The target was a DUF3168 domain-containing protein from Pectobacteriaceae, and the binder was a helical minibinder of 86 residues.

Target sequence: MTEDDIYPLLGKLAHGRVYAYAVPCCDYHAPHQKHPFILFSLSQENNYNASQQLTSQKVTVSADCYAYTVAEARALREQVRAALAVLQPNKTVEYNDFDVEYEKFRMTLEVDVVR

Starting binder sequence: SSQDEKAEAIRVALASAGMDIPEYVVRFAKAMLKARNEDEKAEAVENLEELKEVQENKMRRKGASEEKIQYLMNLFDEVIELSKAQ

The site on the target combined strand residues (N96, D97, F98, E103 and F105), part of a helix (V70, A71 and R74) and loop residues (Y68, T69, V100 and E101). The binder met it mainly through helices 2 and 3. All structures and outcomes here were computed, and none was measured in a laboratory. Each design was made from and compared with the reference, meaning the best design up to that point, which at first was the starting binder.

The first design carried I21K, at a binder loop residue that rested against target F98 and V100. Its predicted grip on the target neither tightened nor loosened, and the reference stayed. The lysine only grazed V100, while binder Y24 gained a hydrogen bond to the V100 backbone. Either that bond offset the lost packing, or the packing had contributed little.

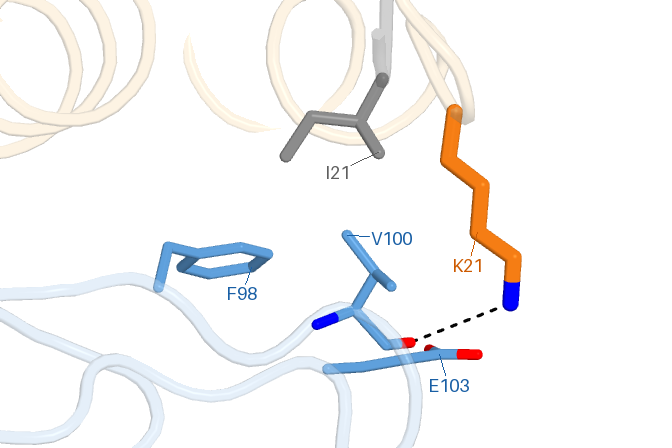
I21K beside target F98, V100 and E103, with the old side chain in gray, the new one in orange and target residues in blue. Here and below, any dashes link polar atoms that lie close in one sampled model; a bond that most other predictions lack is treated as absent in the text.

V54N replaced a helix 3 valine that lay against target D97. This design was expected to bind less tightly than the reference and was dropped. It could not be placed reliably on the target, so its contacts were unknown. Asparagine is close to valine in size, which suggested that polarity or shape was the difficulty.

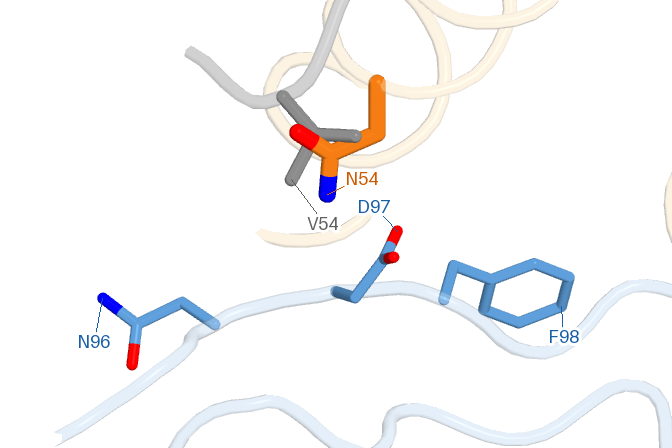
V54N with target N96, D97 and F98.

R27K and N47D came together. Binder R27, on helix 2, only brushed target Y68 and E103, whereas N47, on helix 3, touched target T69 and F105 and hydrogen-bonded to the V70 backbone. The pair showed reduced predicted binding and was set aside, with no dependable pose. Aspartate lacks asparagine's hydrogen-bond donor, a plausible cause, but neither edit was tested alone.

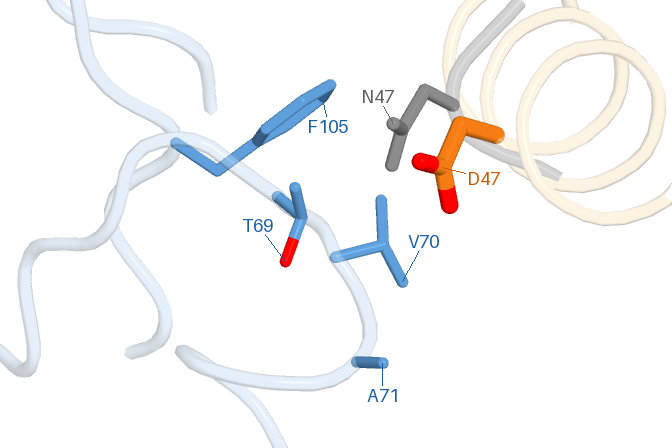
N47D, laid onto the reference pose, with target T69, V70, A71 and F105.

I21L exchanged the loop isoleucine, which touched target F98 and V100, for its isomer. The modelled grip stayed about the same, and isoleucine was retained. The leucine made no lasting target contact, and binder E46 lost its salt bridge to target R74. Neither the loop packing nor that bridge therefore seemed essential.

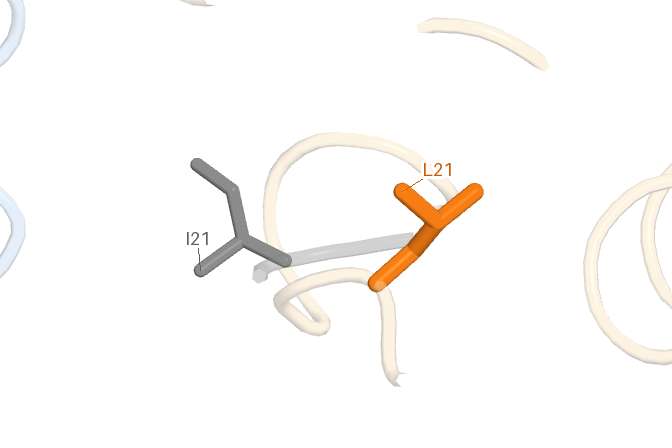
I21L, with the old binder laid onto the new pose and no target residue near enough to draw.

L51N altered a helix 3 leucine seated against target F98 and F105. The design was predicted to bind less tightly than the reference and was not kept. No trustworthy pose emerged. A polar amide probably made a poor substitute beside these aromatic rings, where it would shed water without finding a good hydrogen-bond partner.

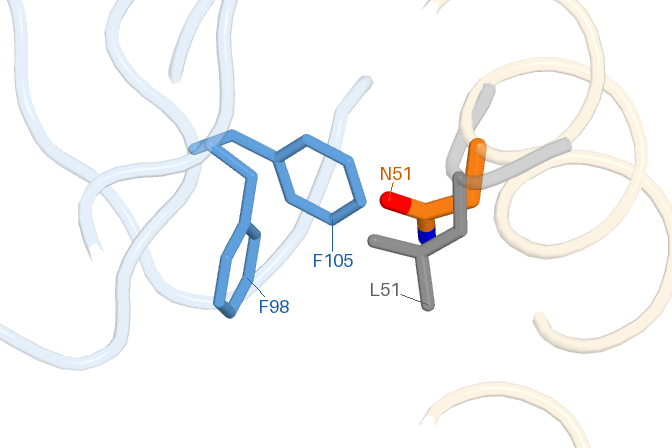
L51N, laid onto the reference pose, with target F98 and F105.

V54R put a long, positively charged side chain in place of the valine touching target D97. It showed reduced computed binding, and valine stayed. Although arginine can pair with aspartate, there was no reliable pose to support such a bridge. Together with V54N, this suggested that compact nonpolar packing suited the position better than polar contacts.

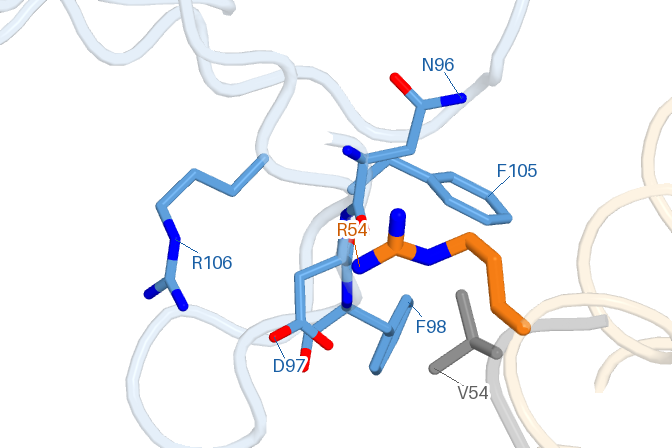
V54R, laid onto the reference pose, with target N96, D97, F98, F105 and R106.

Y24R and R27F both changed helix 2, where Y24 leaned on target F98 and E103 and R27 skimmed target Y68 and E103. The predicted grip loosened, and the pair was not adopted. The binder's placement was uncertain, and this design alone could not show which edit was responsible.

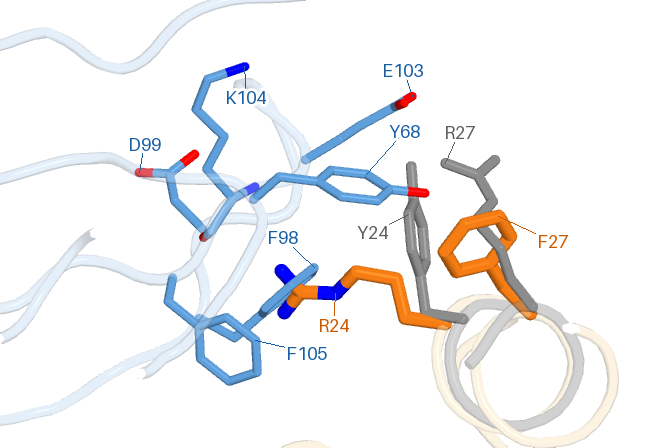
Y24R and R27F, laid onto the reference pose, near target Y68, F98, E103 and F105.

Y24R was then made alone, replacing the tyrosine against target F98 and E103 while leaving binder R27 intact. This design was expected to bind far more tightly and became the reference. R24 lay along target V100 and E103, formed a salt bridge with E103 and hydrogen-bonded to the E101 backbone. Binder P22 and V25 gained contacts with target V100 and F98 respectively, while binder L51 lost touch with F105. Arginine's reach and charge probably suited this acidic patch better than the ring had. The comparison also implicated R27F in the preceding loss.

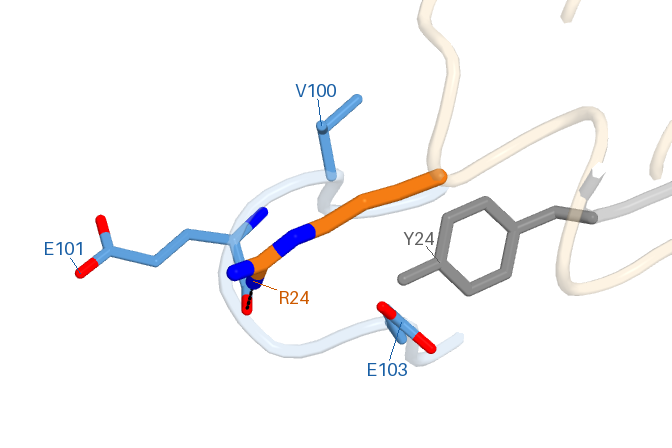
Y24R with target V100, E101 and E103, the old binder laid onto the new pose.

I21K was repeated on the new reference, in which I21 had no persistent target contact. It showed greatly reduced predicted binding, gave no dependable pose and was discarded. The contacts did not explain this. An added positive charge near binder R24 may have disturbed the loop, but whatever the cause, an edit tolerated in one background was not tolerated in another.

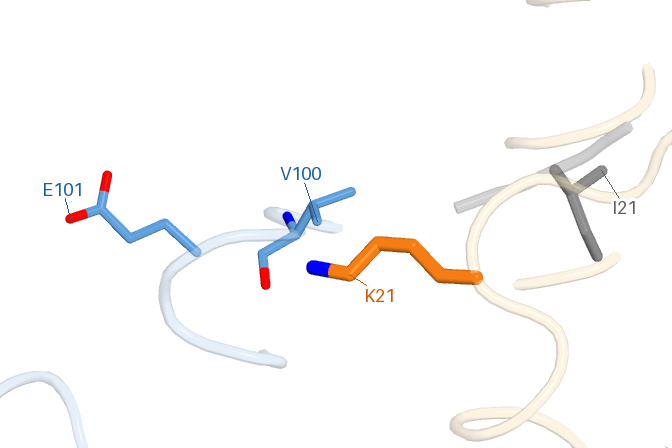
I21K, laid onto the reference pose, with target V100 and E101.

N47L replaced the asparagine that touched target T69 and F105 and bonded to the V70 backbone. The modelled grip loosened sharply, so asparagine remained. No convincing pose was found. Leucine has a similar size but no side-chain hydrogen-bonding group, which pointed to the backbone bond as an anchor for helix 3.

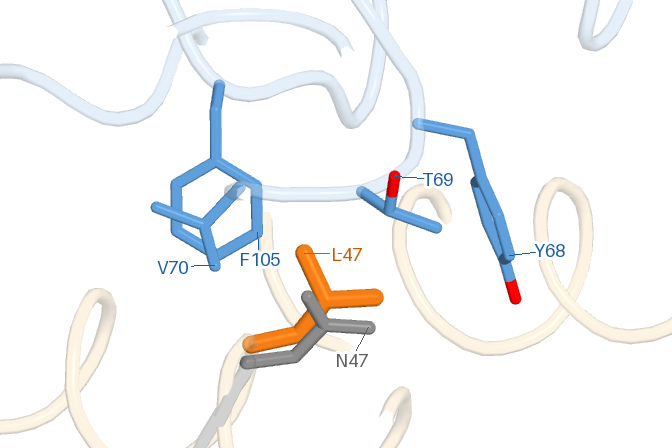
N47L, laid onto the reference pose, with target Y68, T69, V70 and F105.

K58L changed a helix 3 lysine that formed a salt bridge with target D97 and a hydrogen bond to the F98 backbone. The design was predicted to bind far less tightly than the reference and was dropped. Its position on the target was unresolved. Leucine could supply neither interaction, so this end of the helix probably lost its tether.

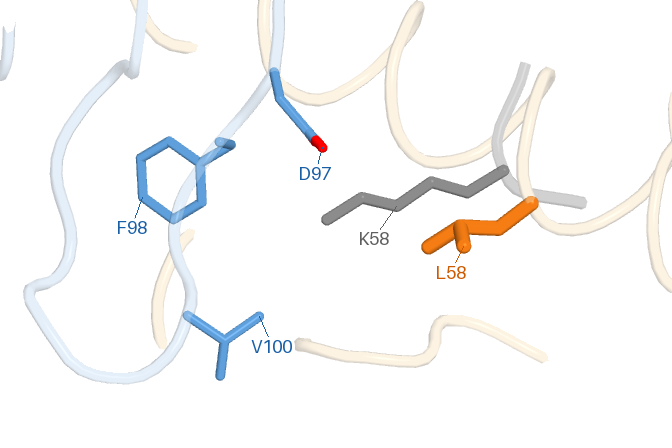
K58L, laid onto the reference pose, with target D97, F98 and V100.

F28M and E43V were combined. Binder F28, on helix 2, sat among target Y68, F98 and F105, and E43, on helix 3, touched target T69. The pair showed much weaker computed binding and was not carried forward. With no reliable pose and both edits present, the cause stayed open, although a flexible methionine may have filled the aromatic cluster poorly.

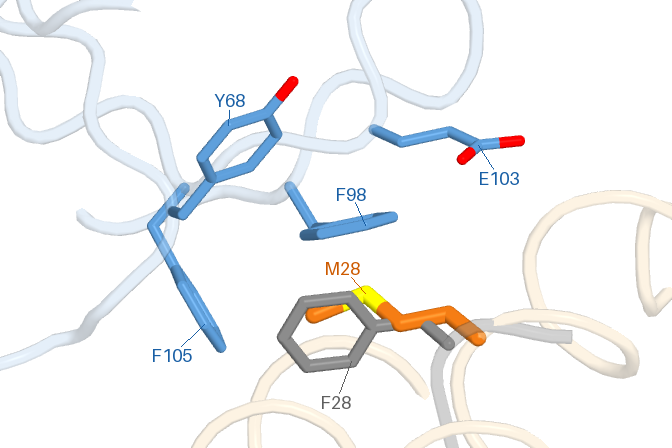
F28M with target Y68, F98, E103 and F105.

V54D introduced an acid at the valine lying against target D97. The predicted grip became far looser, and the reference stood. The binder could not be placed with confidence. Repulsion from D97 may have contributed, but neutral, positive and negative replacements had now all lost ground, making the loss of valine's nonpolar packing the simplest shared explanation.

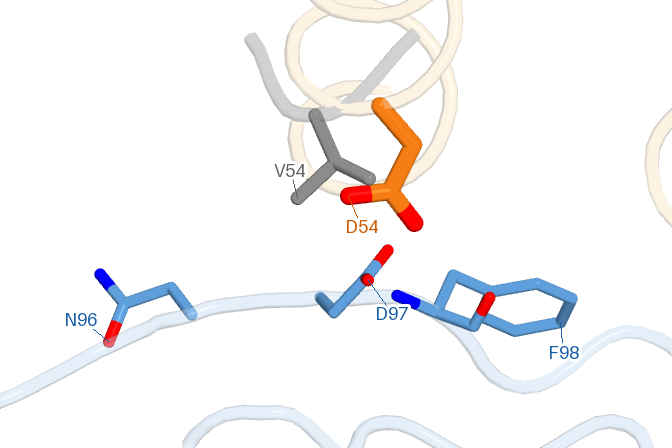
V54D, laid onto the reference pose, with target N96, D97 and F98.

E50W replaced a helix 3 glutamate that touched target V70, F105 and M107, formed a salt bridge with R74 and hydrogen-bonded to N96. The design was expected to bind far less tightly and was rejected. Tryptophan still reached V70, N96 and M107, but the polar bonds and the F105 contact were gone. Its bulky ring may have kept the helix from seating closely.

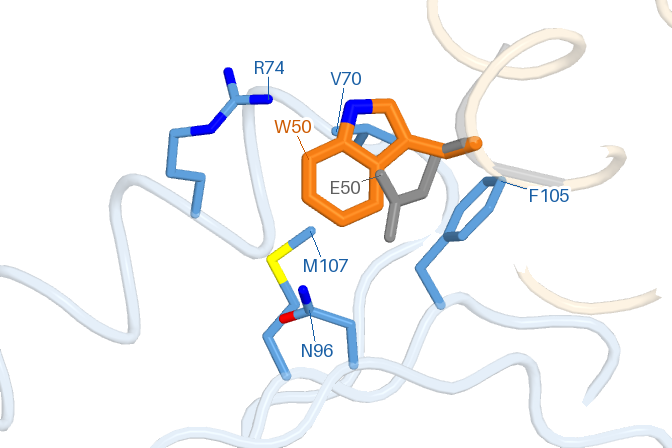
E50W with target V70, R74, N96, F105 and M107.

F28L changed only the phenylalanine nestled among target Y68, F98 and F105. It showed a large fall in predicted binding, and phenylalanine was kept. No credible pose remained. Because leucine is also hydrophobic, the position appeared to need the size or flat face of an aromatic ring, consistent with the design containing F28M.

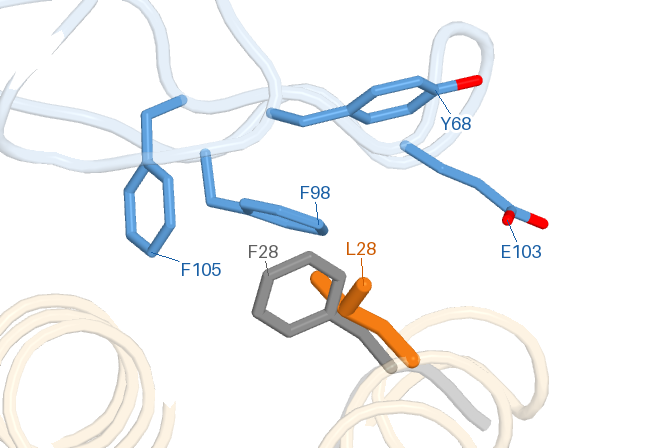
F28L with target Y68, F98, E103 and F105.

E50A was paired with S83L. Binder E50 touched target V70, F105 and M107 and bonded to R74 and N96, while S83, on helix 4, had no regular target contact. The modelled grip tightened, and both edits entered the reference. A50 fitted against V70 and F105, and L83 still made no sustained contact. The glutamate's polar bonds were thus dispensable in this combination, which favored bulk as the explanation for E50W. A small, helix-favoring alanine may have eased packing, or L83 may have steadied the binder's fold, but their effects were not separated.

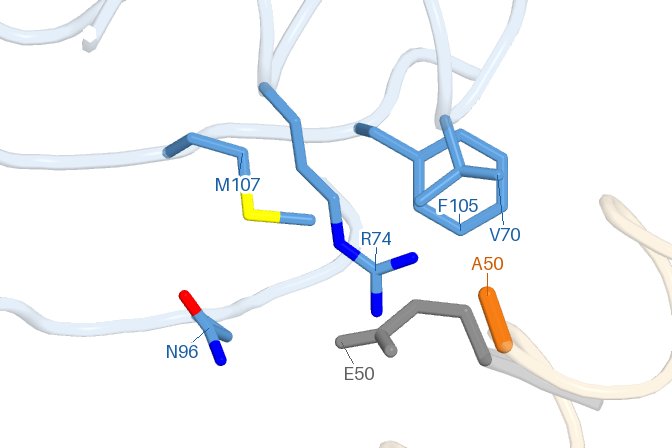
E50A with target V70, R74, N96, F105 and M107.

R24Y and N47D followed. In this reference, binder R24 formed salt bridges with target E101 and E103 and bonded to the E101 backbone, while N47 retained its contacts with target T69, F105 and the V70 backbone. The pair showed greatly reduced predicted binding and was discarded, its pose undetermined. Both edits removed hydrogen-bond donors from anchoring positions, so both plausibly contributed.

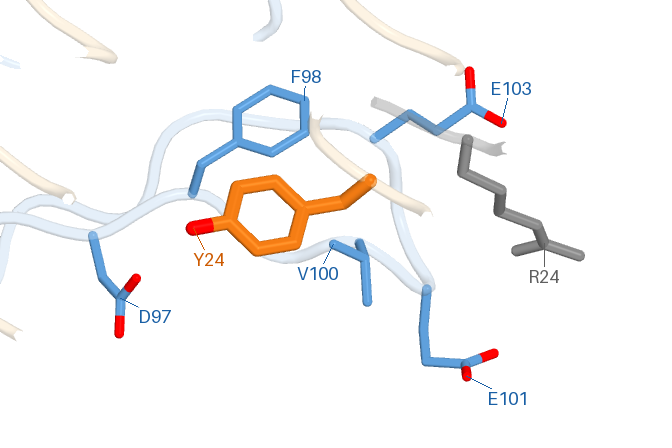
R24Y, laid onto the reference pose, with target D97, F98, V100, E101 and E103.

R24Y was also combined with R27K. Binder R24 engaged target E101 and E103, and R27 now had its own salt bridge to E103. The design was expected to bind less tightly than the reference and was not kept. Y24 rested on target F98 and V100, and K27 lay against E103 and preserved that bridge. Elsewhere, binder E43 lost contact with target T69, and binder K58 lost its bridge to target D97. Given the earlier result for Y24R alone, losing R24 was the likelier cause, though R27K could not be cleared.

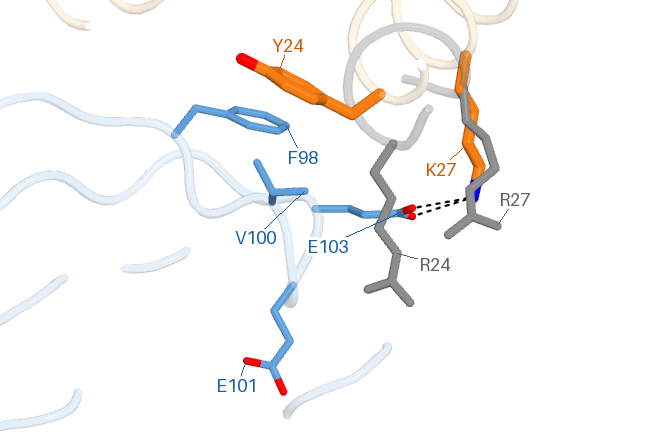
R24Y and R27K with target F98, V100, E101 and E103.

The best design overall carried Y24R, E50A and S83L. It was predicted to bind far better than the starting binder, and its interface was modelled with confidence.

Final binder sequence: SSQDEKAEAIRVALASAGMDIPERVVRFAKAMLKARNEDEKAEAVENLEALKEVQENKMRRKGASEEKIQYLMNLFDEVIELLKAQ

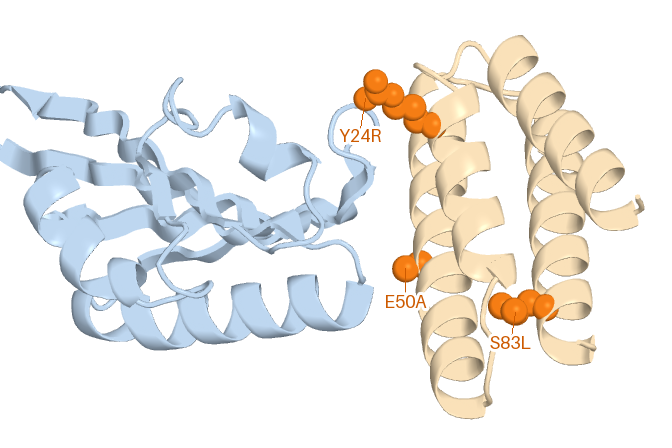
The whole final complex, with the target in pale blue, the binder in pale orange and side chains that differ from the start as orange spheres.

For this target, the predictions favored a nonpolar center held by polar anchors. At the center, they favored an aromatic ring at binder position 28 against target Y68, F98 and F105, leucine at 51 against F98, and a compact nonpolar valine at 54 along target N96 to F98. Alanine at binder position 50 fitted against target V70 and F105, although its benefit was seen only together with S83L. The favored anchors were binder R24 for target E101 and E103, supported by a positive side chain at 27; binder N47, whose amide bonded to the target V70 backbone; and binder K58 for target D97 and the F98 backbone.

On the binder, the predictions argued against polar residues at 51 and 54, tryptophan at 50, leucine at 28, 47 or 58, and, with R24 present, phenylalanine at 27 or lysine at 21. They did not favor charge pairing everywhere: arginine helped at 24 but hurt at 54 despite the neighboring target D97, and the best design had no salt bridge to target R74.